The target is a DUF3227 domain-containing protein.

Target sequence: MNFIPVKEEEKAVILDKLRETFREVIASSMGSSVCEVVDFYFRMNLGKEPYEALWDNPPAFFDILQRVFGSGTEIFVRLLVDGINRKYGLRYDAEVFMKLMGDKNEESKTRFREILRRIFGSRNLEVK

Starting minibinder sequence: DDEEEEELEEEIEELKAELKRLYKAIKEIAKKIAEVDDDDSEEGKRLRRRLRALLRAFFEALARLLFVKFRLEKEEEEQ

Here is the predicted structure of the unmutated complex.
Amino acid sequence: MNFIPVKEEEKAVILDKLRETFREVIASSMGSSVCEVVDFYFRMNLGKEPYEALWDNPPAFFDILQRVFGSGTEIFVRLLVDGINRKYGLRYDAEVFMKLMGDKNEESKTRFREILRRIFGSRNLEVK
Amino acid sequence: DDEEEEELEEEIEELKAELKRLYKAIKEIAKKIAEVDDDDSEEGKRLRRRLRALLRAFFEALARLLFVKFRLEKEEEEQ
Repeated sequence: MNFIPVKEEEKAVILDKLRETFREVIASSMGSSVCEVVDFYFRMNLGKEPYEALWDNPPAFFDILQRVFGSGTEIFVRLLVDGINRKYGLRYDAEVFMKLMGDKNEESKTRFREILRRIFGSRNLEVK
Repeated sequence: DDEEEEELEEEIEELKAELKRLYKAIKEIAKKIAEVDDDDSEEGKRLRRRLRALLRAFFEALARLLFVKFRLEKEEEEQ
């Protein structure tokens, strides 16, 4: 089990960019009030904003989505992943995101965090 | 086909309006809850029950919005 701790600065950068990207996608598709209620709901249930919950405990984030959206969960995740792909020029599959978020083991959590680091980490945002 | 797309687009706009109304009600209730001195009072309990009902209605409407938008996307791709 090879877990590499993330420095607090790197986590903050990743969360800022994740927040920005998801809020842009949600607001353009469904309205900015949805962002506010989702934030509020996650704070009520997990004591933290959704993007921090996603980093800290992806299965808990996913469980909340399933409770509130049921069969719509895949549609919601696909919307977010499509937004990430468009903004960053990537080709991630929403099924991969869902599998890694839903799996309750350390390997899946580590892989998911590595994907988030690749997308949003400062070292992956260098442009030459 | 065109008629179905127009109906879906109309429902999307209605759902967005409903979500906005629910958001405003949620904000008002949350503000009132923050102003209650005793969270365990009957007023505090009634406000929290109202908040939970509003959140349920909000996420039900949001789930439908996601479904309707998915349906519209599929119709547009097939054209």

Nothing here has been measured at the bench; the structures and all effects on binding are a model's predictions.

Carrying L62Y and K69W, the binder in trial 1 is predicted to attach far less firmly than the starting design, which stays as the incumbent. On the binder's second helix, Leu62 lies against the target's Met30, Val34 and Phe69, while Lys69 hydrogen-bonds to the backbone of target Ser29. The variant cannot be placed reliably. Two bulky rings may crowd the interface, but their effects cannot be separated.

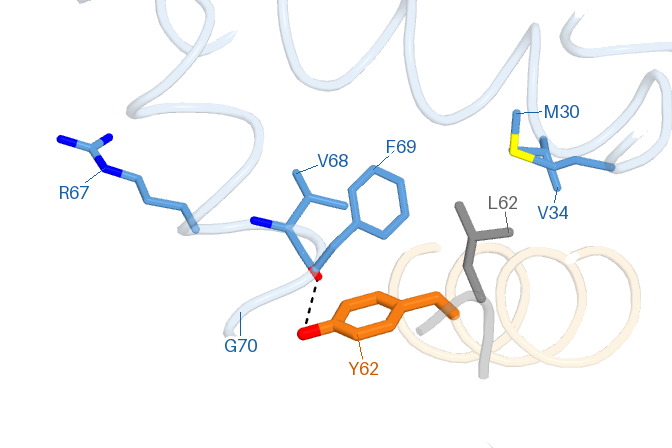
L62Y, with the old side chain in gray, the new one in orange, and target residues including Met30, Val34 and Phe69 in blue. In every panel, a dashed line is a polar contact in that particular model; the description keeps to bonds found in a majority of the models.

Applied to the incumbent in trial 2, Y23L strongly disfavors predicted binding. Tyr23, on the binder's first helix, spans the target's Ser33, Glu36 and Val37, and with leucine there the model finds no convincing complex. A shorter, branched side chain probably cannot cover that stretch of helix as a flat ring does.

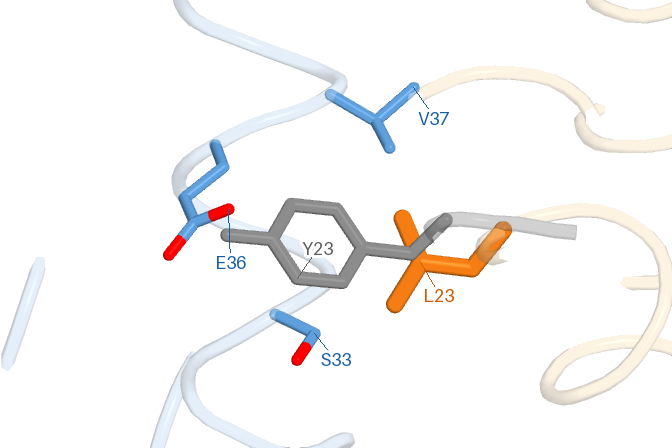
Y23L beside target Ser33, Glu36 and Val37.

In trial 3, the calculations indicate that L62H strongly disfavors complex formation, and no dependable binding mode remains. The target's Met30, Val34 and Phe69 give binder Leu62 nonpolar surroundings, which likely suit a rigid, polar ring poorly, since its nitrogens need hydrogen-bond partners.

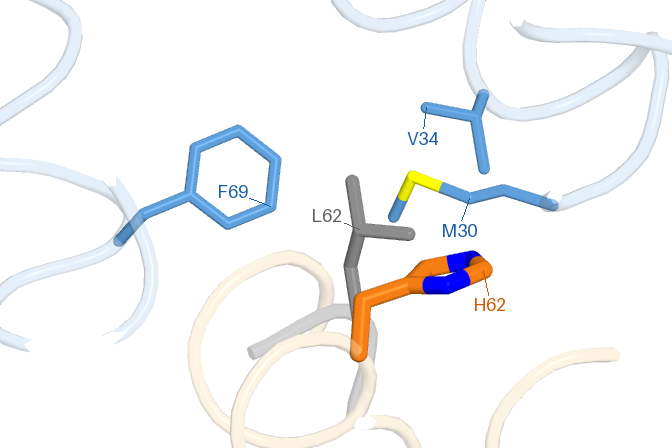
L62H among target Met30, Val34 and Phe69.

With F58M, F59V and E73R in trial 4, the binder is expected to hold the target far less firmly. In the incumbent, Phe58 covers target Val34 and Val37, Phe59 nestles among target Val37, Val38, Tyr41, Val68 and Phe69, and Glu73 forms a salt bridge with target Arg78. The variant's placement is uncertain. Losing two central rings is a plausible cause, though the charge reversal may contribute.

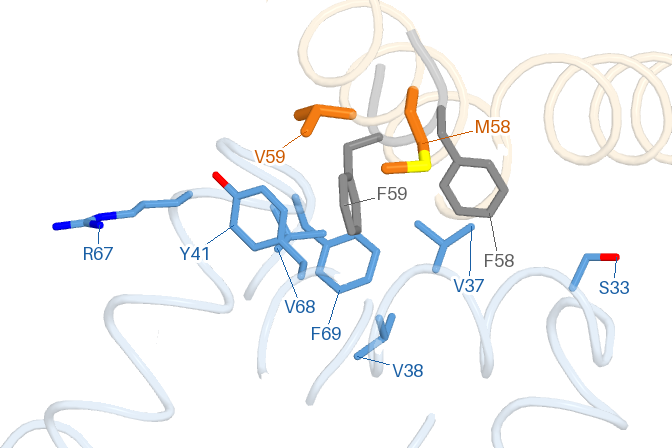
F59V and F58M with target residues including Val37, Val38, Tyr41 and Phe69.

Carrying L65S, the binder in trial 5 is modelled as attaching less firmly. Leu65, on its second helix, leans on target Met30, whereas serine keeps no lasting contact. The small hydroxyl side chain presumably leaves part of the methionine's greasy surface uncovered.

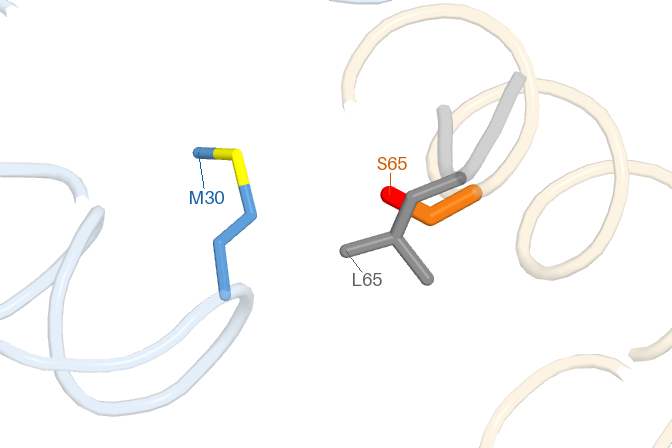
L65S next to target Met30.

Applied to the incumbent in trial 6, L62A is about neutral for predicted binding and is not kept. Alanine only grazes the target's Met30 and Phe69 and no longer reaches its Val34. The leucine's contacts therefore seem dispensable, which suggests that histidine's trouble came from the shape or polarity it introduced.

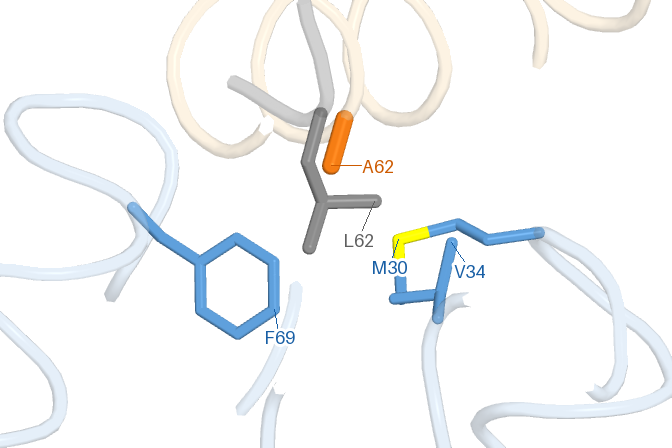
L62A facing target Met30, Val34 and Phe69.

In trial 7, the calculations indicate that K20D, K27R and A61V together favor complex formation, and this variant becomes the incumbent. On the binder's first helix, Lys20 only brushes target Ser33, but Asp20 hydrogen-bonds to it, as a short carboxylate is well suited to do. Binder Leu55 also picks up target Tyr41. Binder positions 27 and 61 have no persistent contact before or after, so the new hydrogen bond is the most visible explanation, although it is not tested alone.

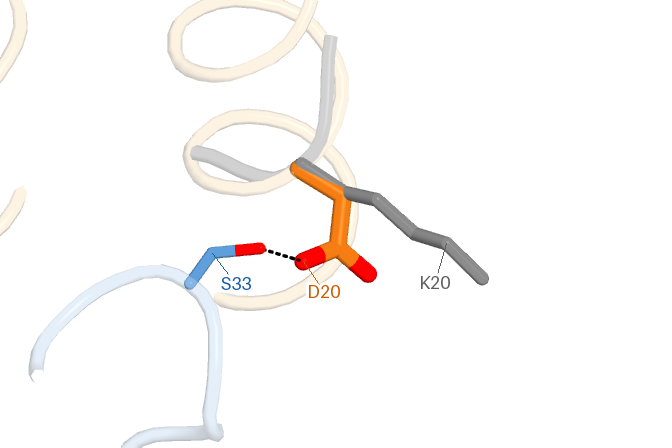
K20D beside target Ser33.

With L19F, L62M and E73M in trial 8, the binder is predicted to hold the target far less firmly. The incumbent's Leu19 skims target Met30, Ser33 and Val34 from the first helix, bordering the patch under binder Leu62, and its Glu73 sits near the like-charged target Asp82. No trustworthy complex emerges. Removing that charge should be harmless, so crowding around target Met30 and Val34 is my guess.

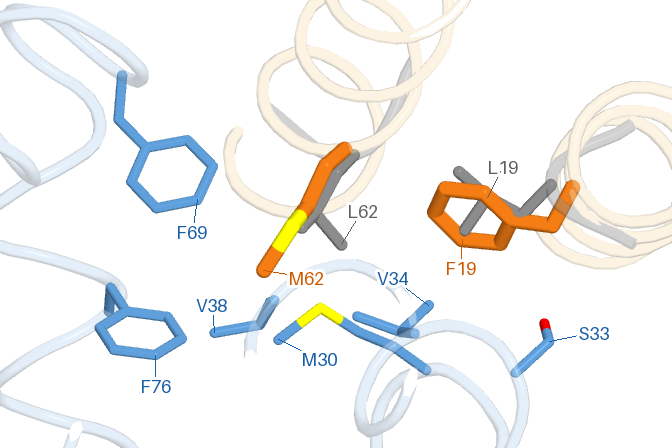
L62M and L19F with target residues including Met30, Ser33, Val34 and Phe69.

Carrying K69E and F70P, the binder in trial 9 is expected to attach less firmly. Its Glu69 cannot donate lysine's hydrogen bond to the backbone of target Ser29 and makes only glancing contact there, while its Pro70 scarcely reaches target Ile75, on which the phenylalanine rests. Proline also lacks the amide hydrogen a helix needs, so either edit could be costly.

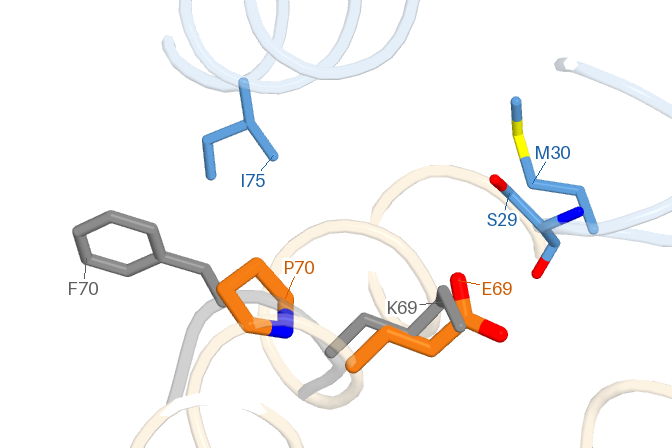
K69E and F70P near target Ser29, Met30 and Ile75.

Applied to the incumbent in trial 10, L55R, F59I and A63S strongly disfavor modelled binding. Along the binder's second helix, Leu55 meets target Phe40, Tyr41 and Met44, Phe59 fills the neighboring hydrophobic patch, and Ala63 just reaches target Phe69. The variant has no well-defined position on the target. A charge, a smaller side chain and a hydroxyl could each be a poor match for this oily surface.

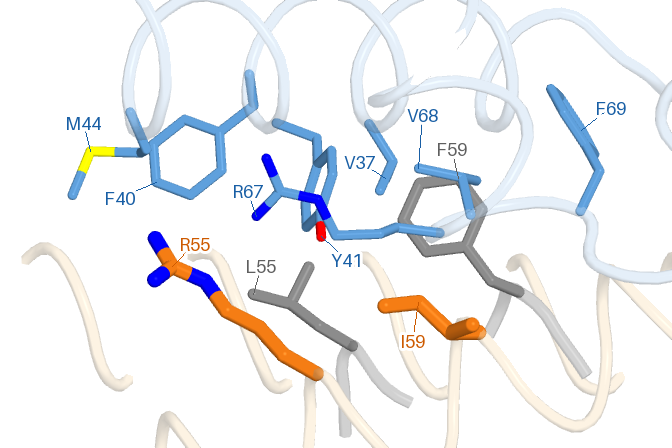
F59I and L55R with target residues including Phe40, Tyr41, Met44 and Phe69.

In trial 11, the calculations indicate that K16E, Y23F and E73D strongly disfavor complex formation. Binder Phe23 keeps the tyrosine's partners, but Glu16 gives up the lysine's contact with target Met30, and Asp73 does not engage the target. Elsewhere, binder Asp20 loses its hydrogen bond to target Ser33, and binder Leu65 and Leu66 let go of target Met30 and Ile75, respectively. The loosening spans both helices and cannot be pinned on the missing tyrosine hydroxyl or any other single change.

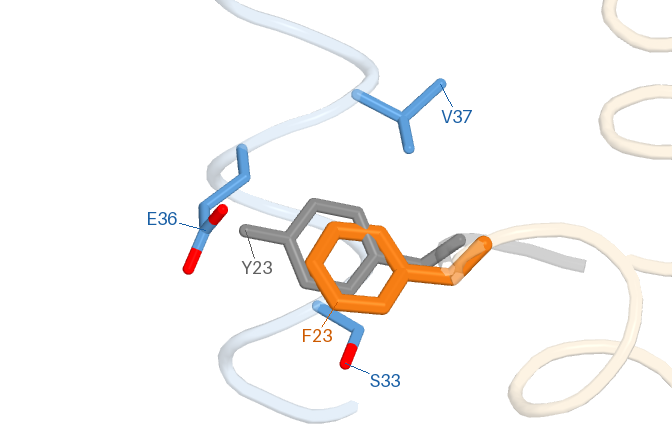
Y23F against target Ser33, Glu36 and Val37.

With Y23N and L66A in trial 12, the binder's computed hold on the target is far weaker, and its orientation is unresolved. The incumbent's Leu66 sits among target Met30, Phe69, Ile75 and Phe76, a hollow that alanine is probably too small to fill. However, replacing binder Tyr23 with leucine is already damaging alone, so losing that ring might suffice here too.

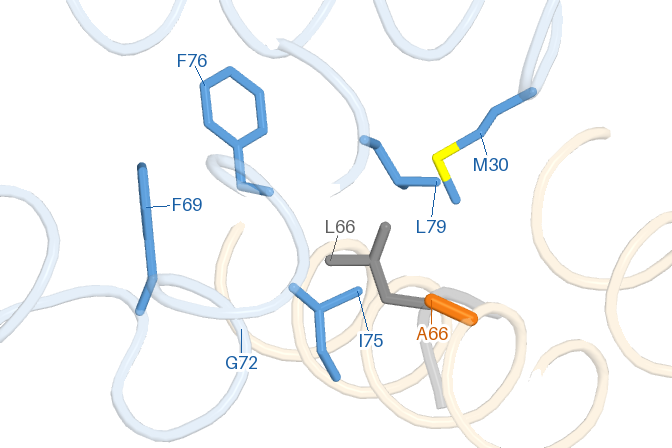
L66A with target residues including Met30, Phe69, Ile75 and Phe76.

Carrying F58L, the binder in trial 13 is predicted to attach far less firmly. Its Phe58 lies over target Val34 and Val37, and the leucine variant yields no credible arrangement. Hydrophobicity alone appears insufficient; the short valines may need the reach and breadth of a ring.

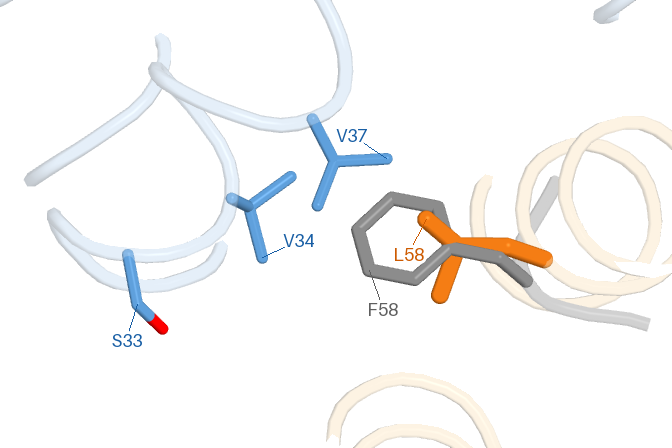
F58L over target Ser33, Val34 and Val37.

Applied to the incumbent in trial 14, I26L, L66I and E73W disfavor predicted binding. Binder Leu26 still meets target Val37, and binder Ile66 retains target Met30, Phe69, Ile75 and Phe76. Binder Trp73 removes the like charge near target Asp82 but finds no partner. The contacts do not explain the decline, though altered branching might worsen the fit.

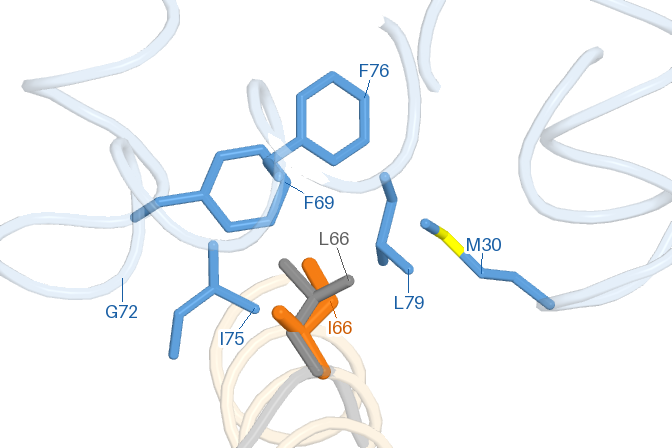
L66I amid target residues including Met30, Phe69, Ile75 and Phe76.

In trial 15, the calculations indicate that L19F strongly disfavors complex formation. Binder Leu19 makes only light contact with target Met30, Ser33 and Val34, yet phenylalanine leaves the model unable to settle on a complex. Light contact apparently need not mean spare room. This edit could by itself account for trial 8, leaving the effect of methionine at binder position 62 unknown.

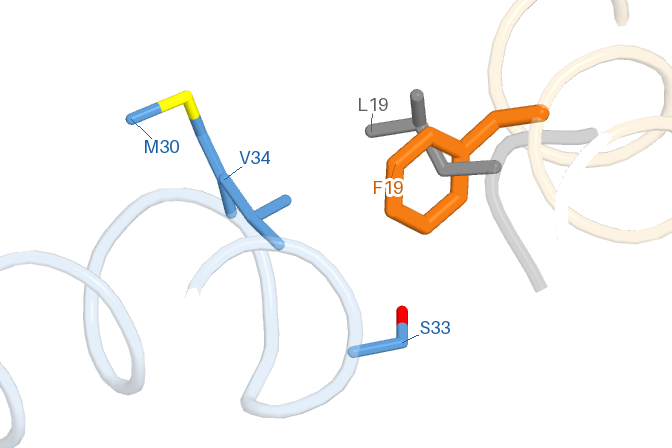
L19F near target Met30, Ser33 and Val34.

With E5I, A30D and L62A in trial 16, the binder is predicted to hold the target more firmly, and all three edits pass into the incumbent. On its first helix, Asp30 rests against target Phe40, which alanine was not steadily reaching, while position 5 stays out of contact. Ala62 again touches the target only lightly. Meanwhile binder Phe58, Phe59 and Ala63 gain target Ser33, Val38 and Phe69, respectively, and binder Leu55 loses target Tyr41. The helices may be seating differently, but since L62A alone was neutral earlier, the credit belongs to the combination.

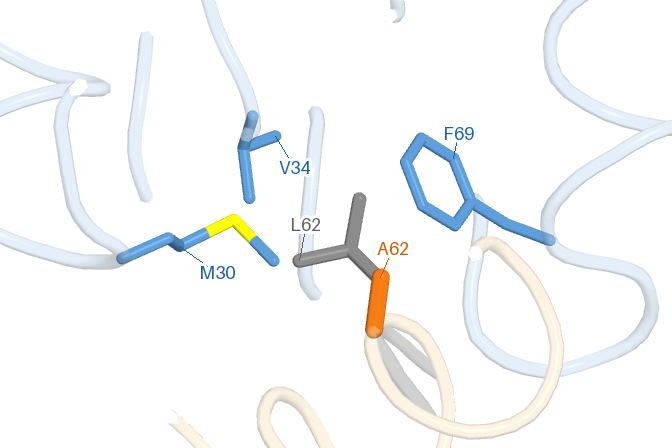
L62A alongside target Met30, Val34 and Phe69.

Carrying K69L, the binder in trial 17 is expected to attach more firmly, and it becomes the incumbent. Its Leu69 stays against target Ser29 without the backbone hydrogen bond, and its Glu73 again lies near target Asp82. Neither change looks helpful in itself. Perhaps an exposed hydrogen bond is worth little in competition with water, and leucine covers the spot without partly burying a flexible, charged side chain.

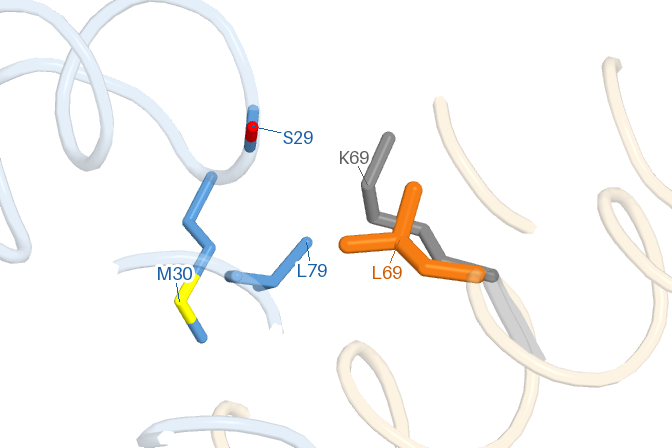
K69L with target Ser29, Met30 and Leu79.

Applied to the incumbent in trial 18, K31R and F70K favor computed binding, and both are kept. Binder position 31 has no stable contact with either side chain. Binder Lys70 retains the phenylalanine's contact with target Ile75 and drops the one with target Arg78. Lysine's methylenes may supply enough nonpolar surface while its charge stays in water, but the contacts offer no clear reason for the gain.

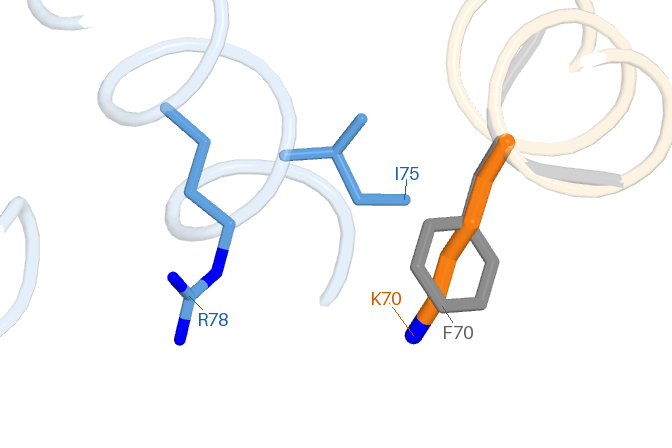
F70K beside target Ile75 and Arg78.

In trial 19, the calculations indicate that D30L, F58M and L69F strongly disfavor complex formation, so the incumbent stands. Its Asp30 touches target Phe40, its Phe58 covers target Ser33, Val34 and Val37, and its Leu69 meets target Ser29. The variant cannot be positioned with any certainty. Given F58L, loss of that ring is the leading suspect, although the other edits are not cleared.

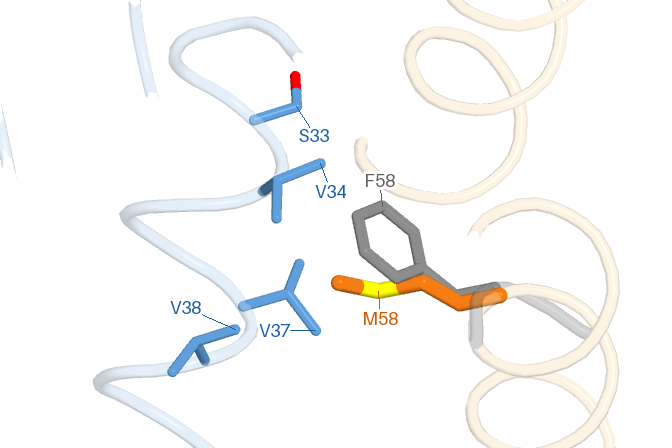
F58M, with the variant laid onto the earlier design's pose, near target Ser33, Val34, Val37 and Val38.

The best design is the one from trial 18, carrying E5I, K20D, K27R, A30D, K31R, A61V, L62A, K69L and F70K. It is predicted to bind far better than the start, and its interface is modelled with confidence.

Final sequence: DDEEIEELEEEIEELKAELDRLYKAIREIDRKIAEVDDDDSEEGKRLRRRLRALLRAFFEVAARLLFVLKRLEKEEEEQ

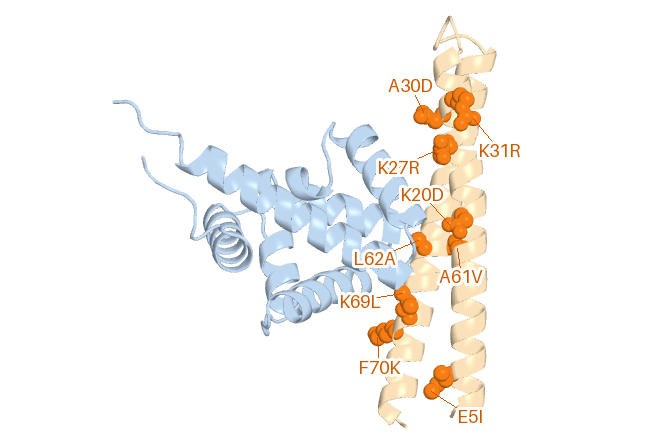
The whole final complex, with the target in pale blue, the binder in pale orange and the side chains that differ from the start as orange spheres.

Against this target, the predictions favor a largely hydrophobic helical face built around three binder rings: Tyr23 over target Ser33, Glu36 and Val37, Phe58 over target Val34 and Val37, and Phe59 among target Val38, Tyr41, Val68 and Phe69. Single edits support the first two, while the case for Phe59 rests on its contacts and on combined edits. Binder leucines flank them, with Leu51 and Leu55 at target Phe40, Leu65 at target Met30, and Leu66 between that methionine and target Ile75 and Phe76.

Around this core, the predictions prefer leucine to lysine at binder position 69. Binder Asp20, hydrogen-bonded to target Ser33, belongs to a favored combination, as do Asp30 and Lys70, and alanine is enough at position 62. They argue against a ring at binder position 19 or 62, a nonaromatic replacement at 23 or 58, and serine at 65. Less certainly, because those edits came with others, they also discourage arginine at 55, a smaller side chain at 59 or 66, and proline at 70.